# Fitting a minibinder to a DUF4365 domain-containing protein

How do you cover a helical surface where tiny alanines lie among bulky and charged side chains, while also satisfying the backbone of a neighboring strand? That is the problem this DUF4365 domain-containing protein poses to a 64-residue minibinder.

Target: MAGTNHPAGDINGARELITRQHTQELLSRAHLFASAAKAGYNVSYREFDYGVDYTVHSVGIDPETGKRKEDGFKFDLQLKSTVDWRFRGESVVYALDAGTLNAMIGRHRLAPMFLTLLCLPRDEAAWLDSAEEDTTLRHCCYWYDARKDQRTTNPTTQTIDIPRRNLLTPDGLKTLMGLARGMPSRRRRE

Starting binder: REIIEMNAEVFDDDDADDDDDDDADSFNAVVTFIYKDKKGKGKAIINMRMRPNGQTTATIRYVS

This is the structural model for those sequences.
């Protein structure tokens, strides 16, 4: 084994980076869709709604037809994933883009918008599947309600403390829907 | 890559009747993505298990 493989190394590196980003995106979306399916909620993609990735819709039974129908309650989500997070006591510490944080505080939203954060291990081999055996990719996903935060003037990021109990699970989605129901759209905010 | 379709199937944990109480409220899901890239359509399958404490284990397989 004596060769010099400069071109192959660059090509493999670029392909590996694309695969990691694709995997992060798929895991974040899969976590949301699995949790929503278990909770009995519908999820719609928001391709053209600036700063919103998905809307989660509450579903009830239409009394006239007996069929499942969205009942009007909903909340919006922006999905983030990261390997750059840490625990601090009962919190997950994450540096959130300042513009994203300020947008979540937004005063003109009829439905609240929450952050989800998929926290991945820093060792990328620990979250990639093995061809010979199942490799356990351990991750947790958290939600964050920024509505009570103050706007930041920081130029790039603002560190937030996400409560570790804010788990994005079927029960977590039900908690978020409860928050959405507690803020009726017909009441003005100050 | 552009995701064309997404499907999620949730499976109840049949072990909820077992003596193993730490898995009582866990559930399994299979999430399937169909996507389009330069080479045509591709498929990714994610098998995941979510525990009530939020710990999630997942595998992803890309299918040609």
């Amino acid at each position: 084994m004596a060769g010099t493989n400069h071109p192959a190394g660059d090509i493999n590196g670029a392909r590996e980076l694309i695969t990691r980003q694709h995997t992060q995106e798929l895991l974040s979306r899969a976590h949301l869709f699995a949790s929503a399916a278990k909770a009995g909620y519908n999820v719609s993609y928001r391709e053209f709604d600036y700063g919103v990735d998905y809307t989660v819709h509450s579903v009830g039974i239409d009394p006239e037809t007996g069929k499942r129908k969205e009942d009007g309650f909903k909340f919006d989500l922006q999905l983030k994933s990261t390997v750059d997070w840490r625990f601090r006591g009962e919190s997950v510490v994450y540096a959130l883009d300042a513009g994203t944080l300020n947008a979540m505080i937004g005063r003109h939203r009829l439905a609240p918008m929450f952050l989800t954060l998929l926290c991945l291990p820093r060792d990328e081999a620990a979250w990639l599947d093995s061809a010979e055996e199942d490799t356990t990719l351990r991750h947790c996903c958290y939600w964050y309600d920024a509505r009570k935060d103050q706007r930041t003037t920081n130029p790039t990021t603002q560190t937030i403390d996400i409560p570790r109990r804010n788990l994005l699970t079927p029960d977590g989605l039900k908690t978020l829907m409860g928050l959405a129901r507690g803020m009726p759209s017909r009441r003005r905010r100050e | 890559r552009e995701i064309i379709e997404m499907n999620a199937e949730v499976f109840d944990d049949d072990d909820a009747d077992d003596d193993d109480d730490d898995d009582a409220d866990s559930f399994n899901a299979v999430v399937t993505f169909i996507y389009k890239d330069k080479k045509g359509k591709g498929k990714a399958i994610i098998n995941m298990r979510m525990r009530p404490n939020g710990q999630t284990t997942a595998t992803i397989r890309y299918v040609s």

The binder's first three strands lie across the target helix that runs through Leu26, Ala30, Ala34 and Lys38. Its fourth strand makes backbone hydrogen bonds with target Leu137 and His139. All structures here are predicted, and the outcomes are computed from them rather than measured.

Each mutant is built on and compared with the template, meaning the best design so far.

## Mutant 1

Phe27Gln, Val31Ala and Tyr35His together score far below the starting template. Binder Phe27 originally covers target Ala34, Lys38 and Pro170, binder Val31 meets target Ala30, and binder Tyr35 has no consistent partner. The mutant cannot be placed reliably. Losing nonpolar surface from the second strand is a plausible cause, though no replacement is isolated.

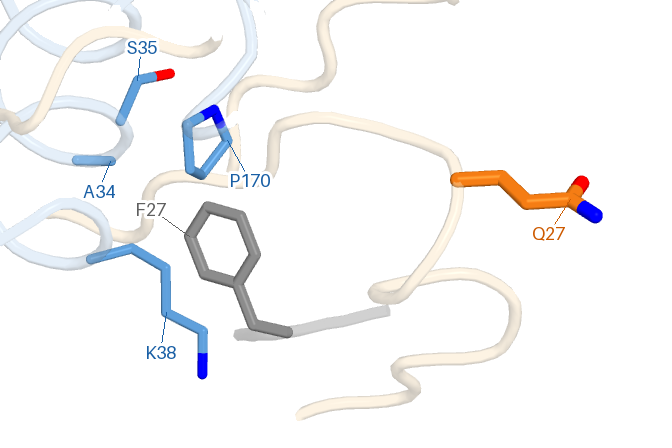
Phe27Gln overlaid on the template's pose, with the old side chain gray, the new one orange, and target Ala34, Lys38 and Pro170 blue. Dashes in these pictures mark polar contacts in a single prediction; the discussion ignores those that don't recur across predictions.

## Mutant 2

Phe33Trp leaves predicted binding about the same, so the template stays. The binder's second-strand phenylalanine touches target Leu26, Arg29 and Ala30, whereas tryptophan keeps only Leu26. The larger ring seems tolerated without adding anything.

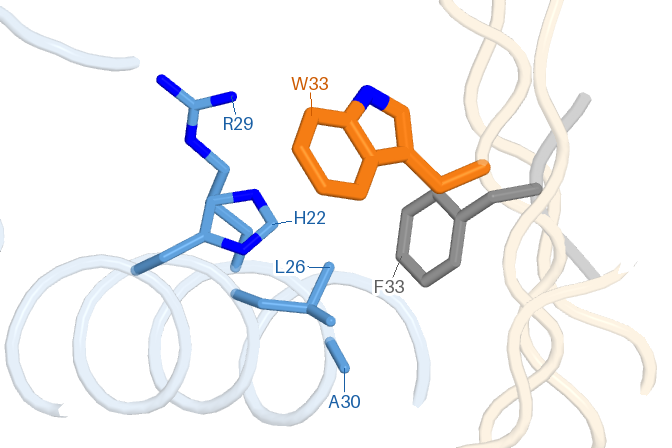
Binder Phe33Trp beside target His22, Leu26, Arg29 and Ala30.

## Mutant 3

With Ile3Thr, Met48His and Arg61Leu, predicted binding is much weaker. In the template, binder Ile3 rests against target Arg29, and binder Met48 spans target Ala30, His31 and Ala34, while binder Arg61 has no stable contact. No dependable complex emerges, perhaps because two hydrophobic contact residues turn polar at once.

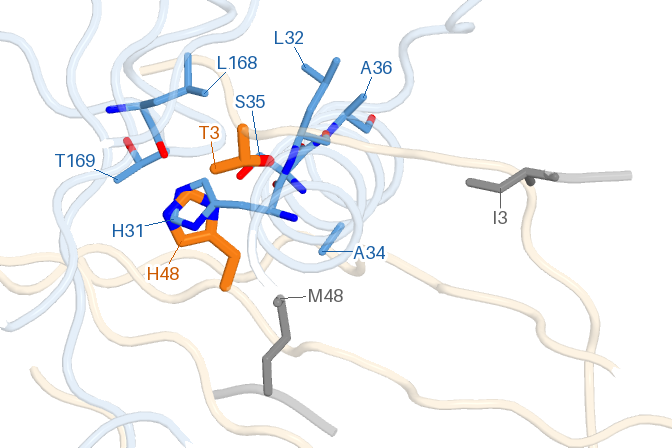
Met48His and Ile3Thr overlaid on the template's pose, with target His31, Ala34 and Thr169.

## Mutant 4

Arg1Met scores above the template and takes its place. At the binder's N-terminus, arginine only grazes target His22, but methionine settles against His22, Glu25 and Leu26. A flexible, uncharged side chain probably suits the leucine and the nonpolar parts of its neighbors, extending the interface along the helix.

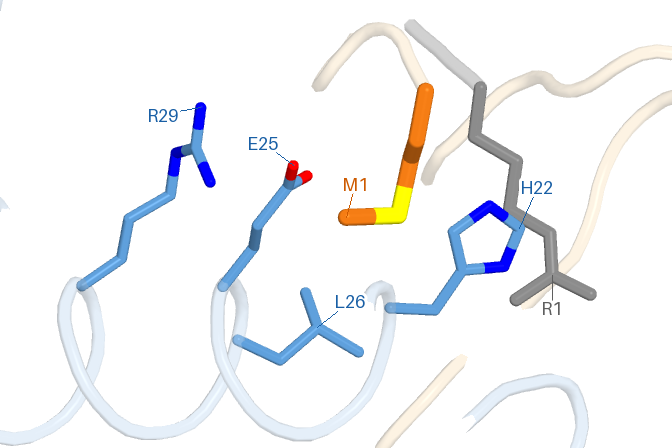
Arg1Met near target His22, Glu25 and Leu26, with the old binder overlaid on the new pose.

## Mutant 5

The combination of Asp12Glu, Ala29Leu and Met50Val scores far below the new template. Beforehand, binder Asp12 forms a salt bridge with target Lys38, binder Ala29 faces target Ala34, and binder Met50 reaches target His31 and Thr169. The mutant's placement is uncertain. Glutamate preserves the charge, so crowding by leucine or valine's shorter reach may matter more.

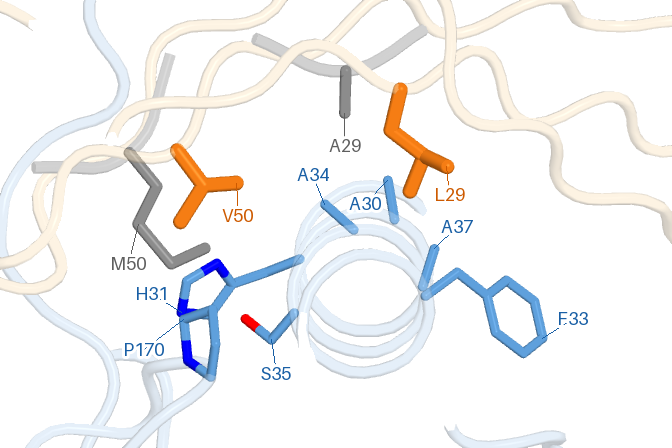
Met50Val and Ala29Leu with target His31, Ala34 and Pro170.

## Mutant 6

Ala44Gly scores level with the template and is not kept. This third-strand alanine only brushes target Leu26, and glycine makes no lasting contact. Elsewhere, gains and losses may cancel: binder Ile3 picks up target Leu26, for example, while binder Phe33 loses target Arg29 and Ala30.

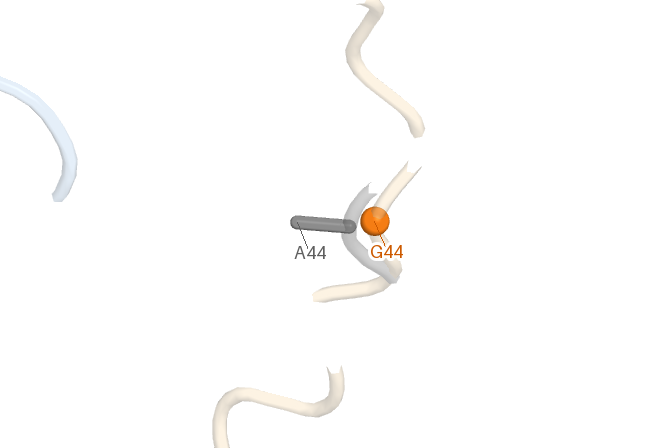
Ala44Gly with the old binder overlaid on the new pose and no target residue close enough to draw.

## Mutant 7

Ile46Arg alone makes predicted binding much weaker. From the third strand, isoleucine contacts target Leu26 and Ala30; with arginine, there is no trustworthy bound arrangement. The likely problem is burying a long, charged side chain against a nonpolar patch.

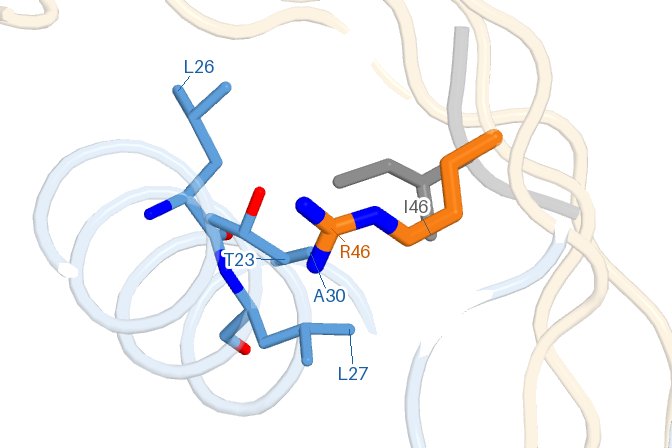
Ile46Arg overlaid on the template's pose, with target Thr23, Leu26, Leu27 and Ala30.

## Mutant 8

Phe27Tyr, Ala58Leu and Tyr62Arg give a mutant that scores far below the template. Binder Tyr27 retains target Lys38 and Pro170 but loses Ala34. Binder Leu58 contacts target Leu27 and makes a backbone hydrogen bond with Thr135, both of which alanine only skims.

Binder Tyr62 lies against target Ile18 and Leu26 and hydrogen-bonds to Thr23, and arginine trades all this for target Leu17. That looks costly, but the three effects cannot be separated.

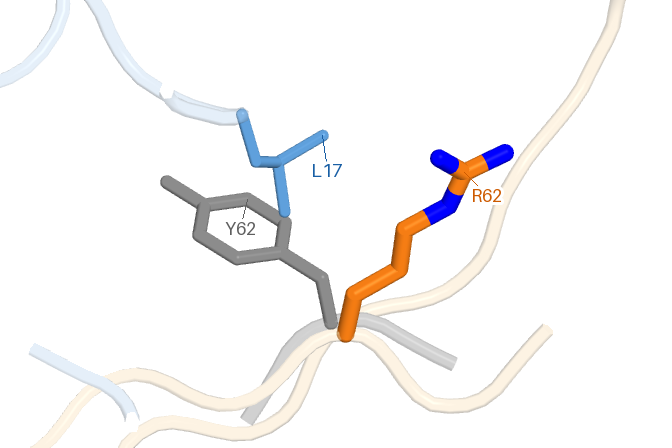
Tyr62Arg beside target Leu17, with the old binder overlaid on the new pose.

## Mutant 9

Combining Ala8Leu, Asp37Tyr and Ala58Leu sharply weakens predicted binding. In the template, binder Ala8 meets target Phe33, the binder's loop residue Asp37 meets target His22, and binder Ala58 sits lightly against the target strand. Every replacement adds bulk, so crowding is possible, but the mutant's structure is too uncertain to show where.

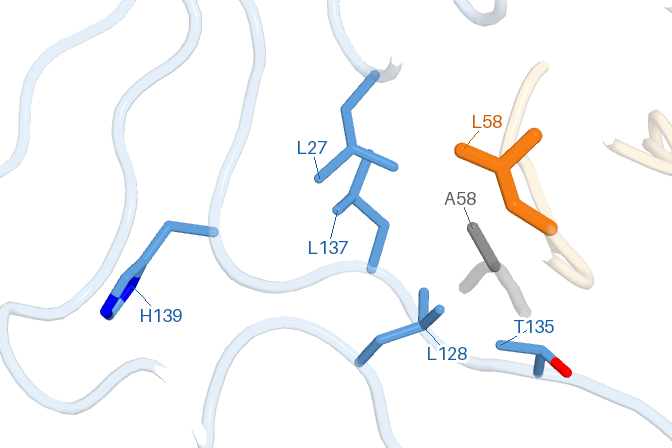
Ala58Leu among target Leu27, Thr135, Leu137 and His139.

## Mutant 10

Ala29His scores far below the template. Both side chains contact target Ala34 from the second strand, so the partner alone does not explain the drop. Presumably a methyl group lets the sheet lie close to the helix in a way that a larger, polar ring cannot.

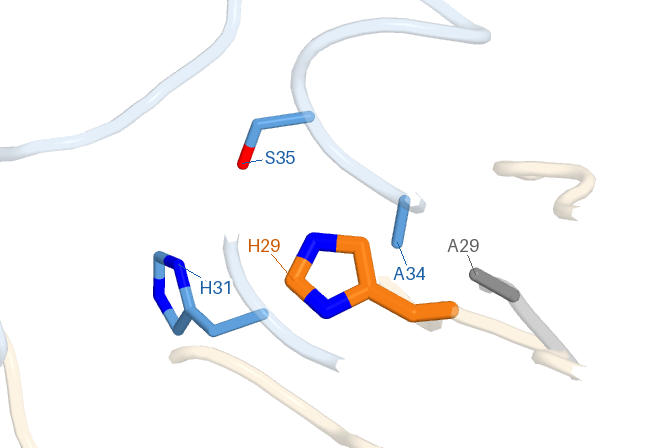
Ala29His beside target His31, Ala34 and Ser35.

## Mutant 11

After Met1Phe, Asp37His and Thr57Gln, predicted binding is essentially unchanged, and the template stands. Binder Phe1 keeps target His22 and Leu26 but not Glu25. Binder residue 37 leaves target His22 and merely grazes Leu17 and Ile18, while binder Gln57 engages target Thr136 and Arg138, improving on threonine's faint contacts. These shifts may offset each other.

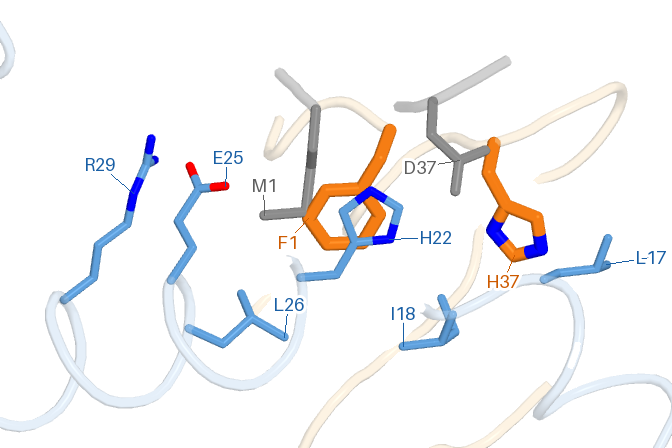
Met1Phe and Asp37His with target Leu17, Ile18, His22 and Leu26.

## Mutant 12

Met1Leu, Arg61Lys and Ser64Glu roughly tie with the template and are not carried forward. Binder Leu1 still covers target His22 and Leu26, suggesting that several hydrophobic side chains serve here. Binder Lys61 contacts target Asp134 where arginine only brushes Glu133, and binder residue 64 stays out of the interface.

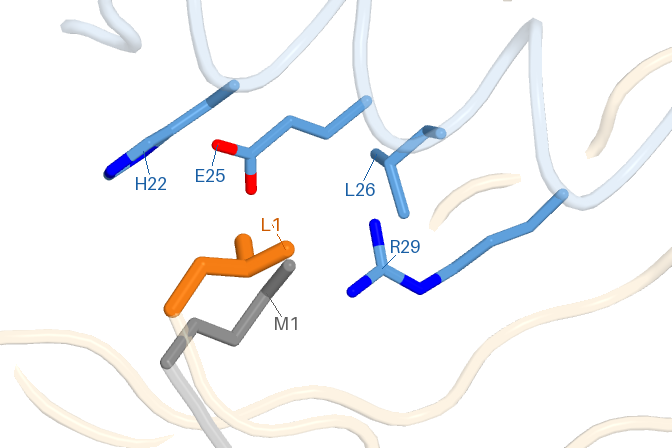
Met1Leu beside target His22, Glu25, Leu26 and Arg29.

## Mutant 13

With Met6Gln, Phe27Val and Tyr35Ala, the design scores far below the template. Binder residue 6 still touches target Phe33, but binder Val27 loses all the ring's contacts, and binder Ala35 loses a faint touch on target Ile18. The binder shifts, and its Asp12 salt bridge to target Lys38 breaks. This fits an anchoring role for binder Phe27 without proving it.

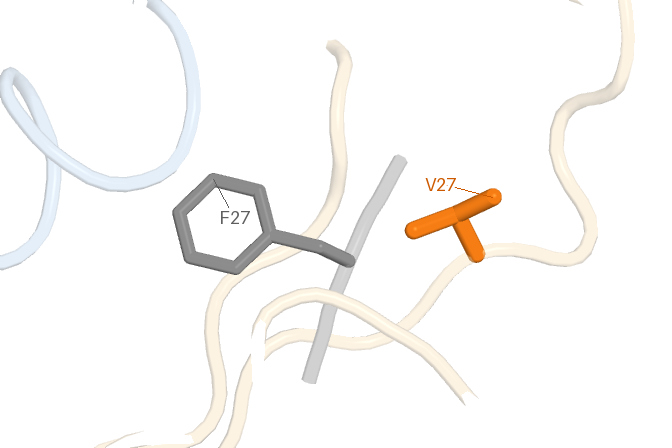
Phe27Val with the old binder overlaid on the new pose and no target residue within drawing distance.

## Mutant 14

Thr56Ser makes no appreciable difference to predicted binding, so threonine stays. Serine gives up the contact with target His31 but preserves the backbone hydrogen bond to target His139. Main-chain pairing seems more important than the methyl group at this fourth-strand position.

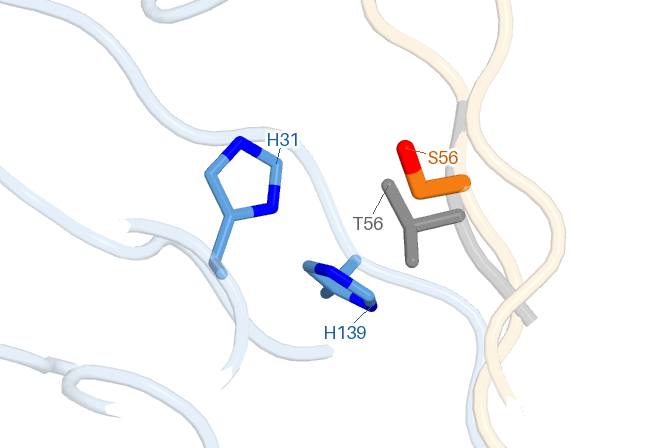
Thr56Ser with target His31 and His139.

## Mutant 15

For Met6Trp, Ala29Leu and Phe33Tyr, predicted binding is far weaker. The original residues all face the target helix: methionine at Phe33, alanine at Ala34, and phenylalanine at Leu26, Arg29 and Ala30. The mutant finds no convincing position, possibly because the enlarged side chains hold the sheet away.

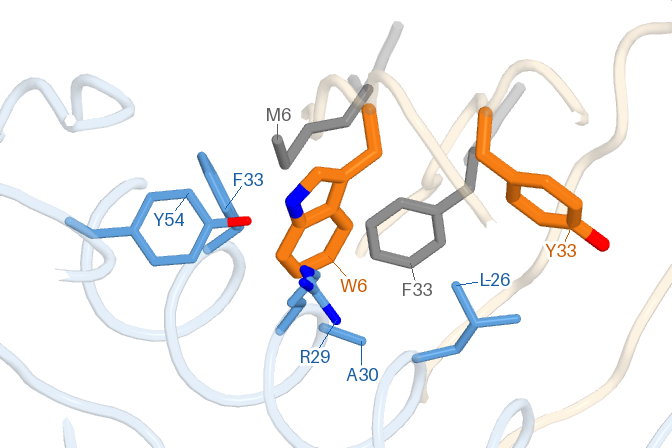
Binder Met6Trp and Phe33Tyr overlaid on the template's pose, with target Leu26, Arg29, Ala30 and Phe33.

## Mutant 16

On its own, Ala29Arg scores far below the template. The close contact between this alanine and target Ala34 gives way to an unreliable complex. As with histidine, size is a likely cause, and positive charge near target Lys38 may add to it.

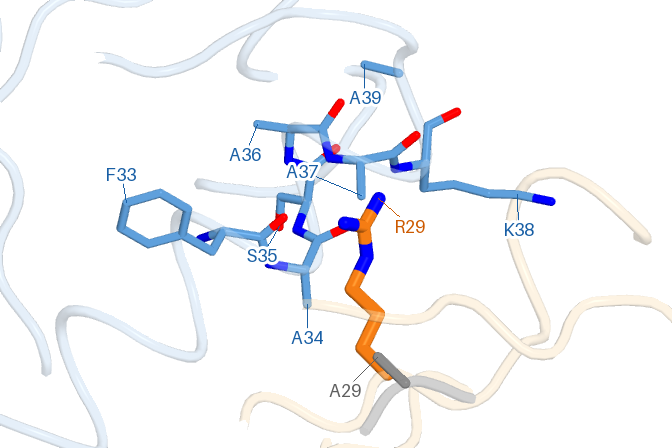
Ala29Arg overlaid on the template's pose, with target Phe33, Ala34, Ala37 and Lys38.

## Mutant 17

Ala29Glu, Met48Phe and Thr59Val together yield much weaker predicted binding. In the template, binder Ala29 and Met48 cover target Ala34, Ala30 and His31, while binder Thr59 skims target Asp134 and Thr135. The new contacts cannot be assigned with confidence. A shortage of room at binder position 29 would again fit, although the other replacements may contribute.

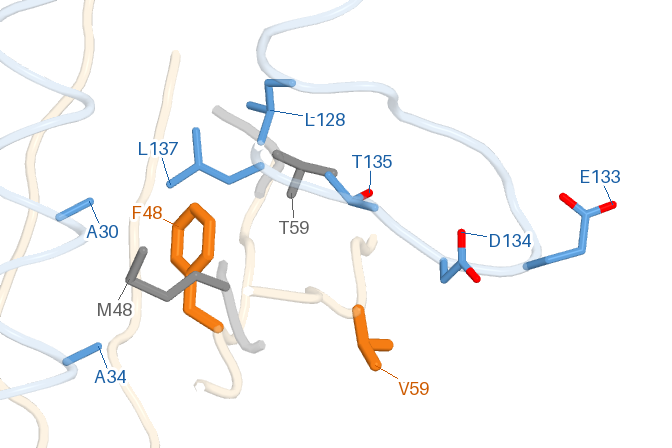
Met48Phe and Thr59Val with target Ala30, Ala34, Asp134 and Thr135.

## Mutant 18

Met6Glu, Phe11Trp and Ala58Ser make predicted binding stronger, and all three are kept. Binder Glu6 touches target Phe33 as methionine does, and binder residue 11 has no steady partner in either form. Where the template's alanine makes only glancing contact, binder Ser58 pairs its backbone with target Leu137 and hydrogen-bonds to target His139.

Nearby, binder Ile60 exchanges target Leu27 for Leu26 and Thr135, and binder Phe33 gains target Phe33. A small hydroxyl-bearing residue supporting the strand pairing is an attractive explanation, but serine is never tested alone.

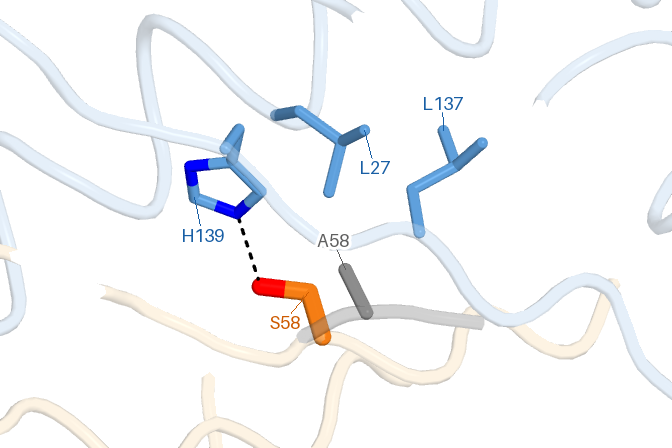
Ala58Ser with target Leu27, Leu137 and His139.

## What this target wants from a binder

The best design overall is mutant 18, which carries Arg1Met, Met6Glu, Phe11Trp and Ala58Ser and scores above the start, with a confidently predicted interface.

Final binder: MEIIEENAEVWDDDDADDDDDDDADSFNAVVTFIYKDKKGKGKAIINMRMRPNGQTTSTIRYVS

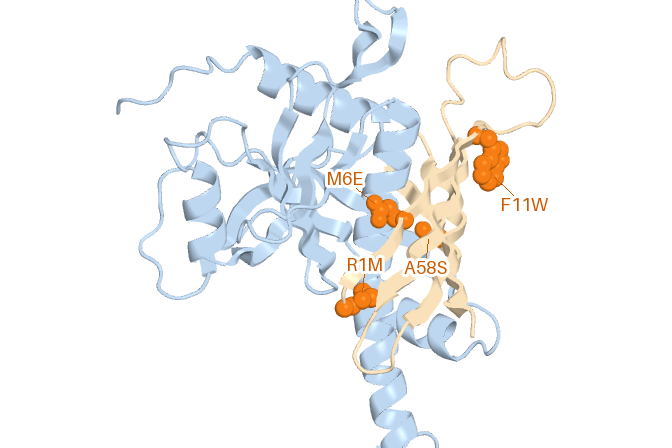
The final complex, with the target pale blue, the binder pale orange and side chains that differ from the start as orange spheres.

The predictions favor a close-fitting, nonpolar sheet over target Leu26, Ala30 and Ala34. Single replacements support keeping binder Ala29 small and Ile46 hydrophobic. Combined replacements suggest, less directly, keeping binder Phe27, Val31, Met48 and Met50.

At one end of the helix, the predictions prefer a hydrophobic binder residue 1 against target His22 and Leu26, with binder Tyr62 hydrogen-bonding to target Thr23 nearby. At the other end, the best design retains the salt bridge from binder Asp12 to target Lys38. Along the target strand, it pairs the backbones of binder residues 56, 58 and 60 with target His139, Leu137 and Thr135, using small hydroxyl-bearing side chains at 56 and 58.

The clearest things to avoid are bulk at binder position 29 and arginine at 46. Mutants that replace binder Phe27 or put leucine at 58 also score poorly, though always in company with other replacements.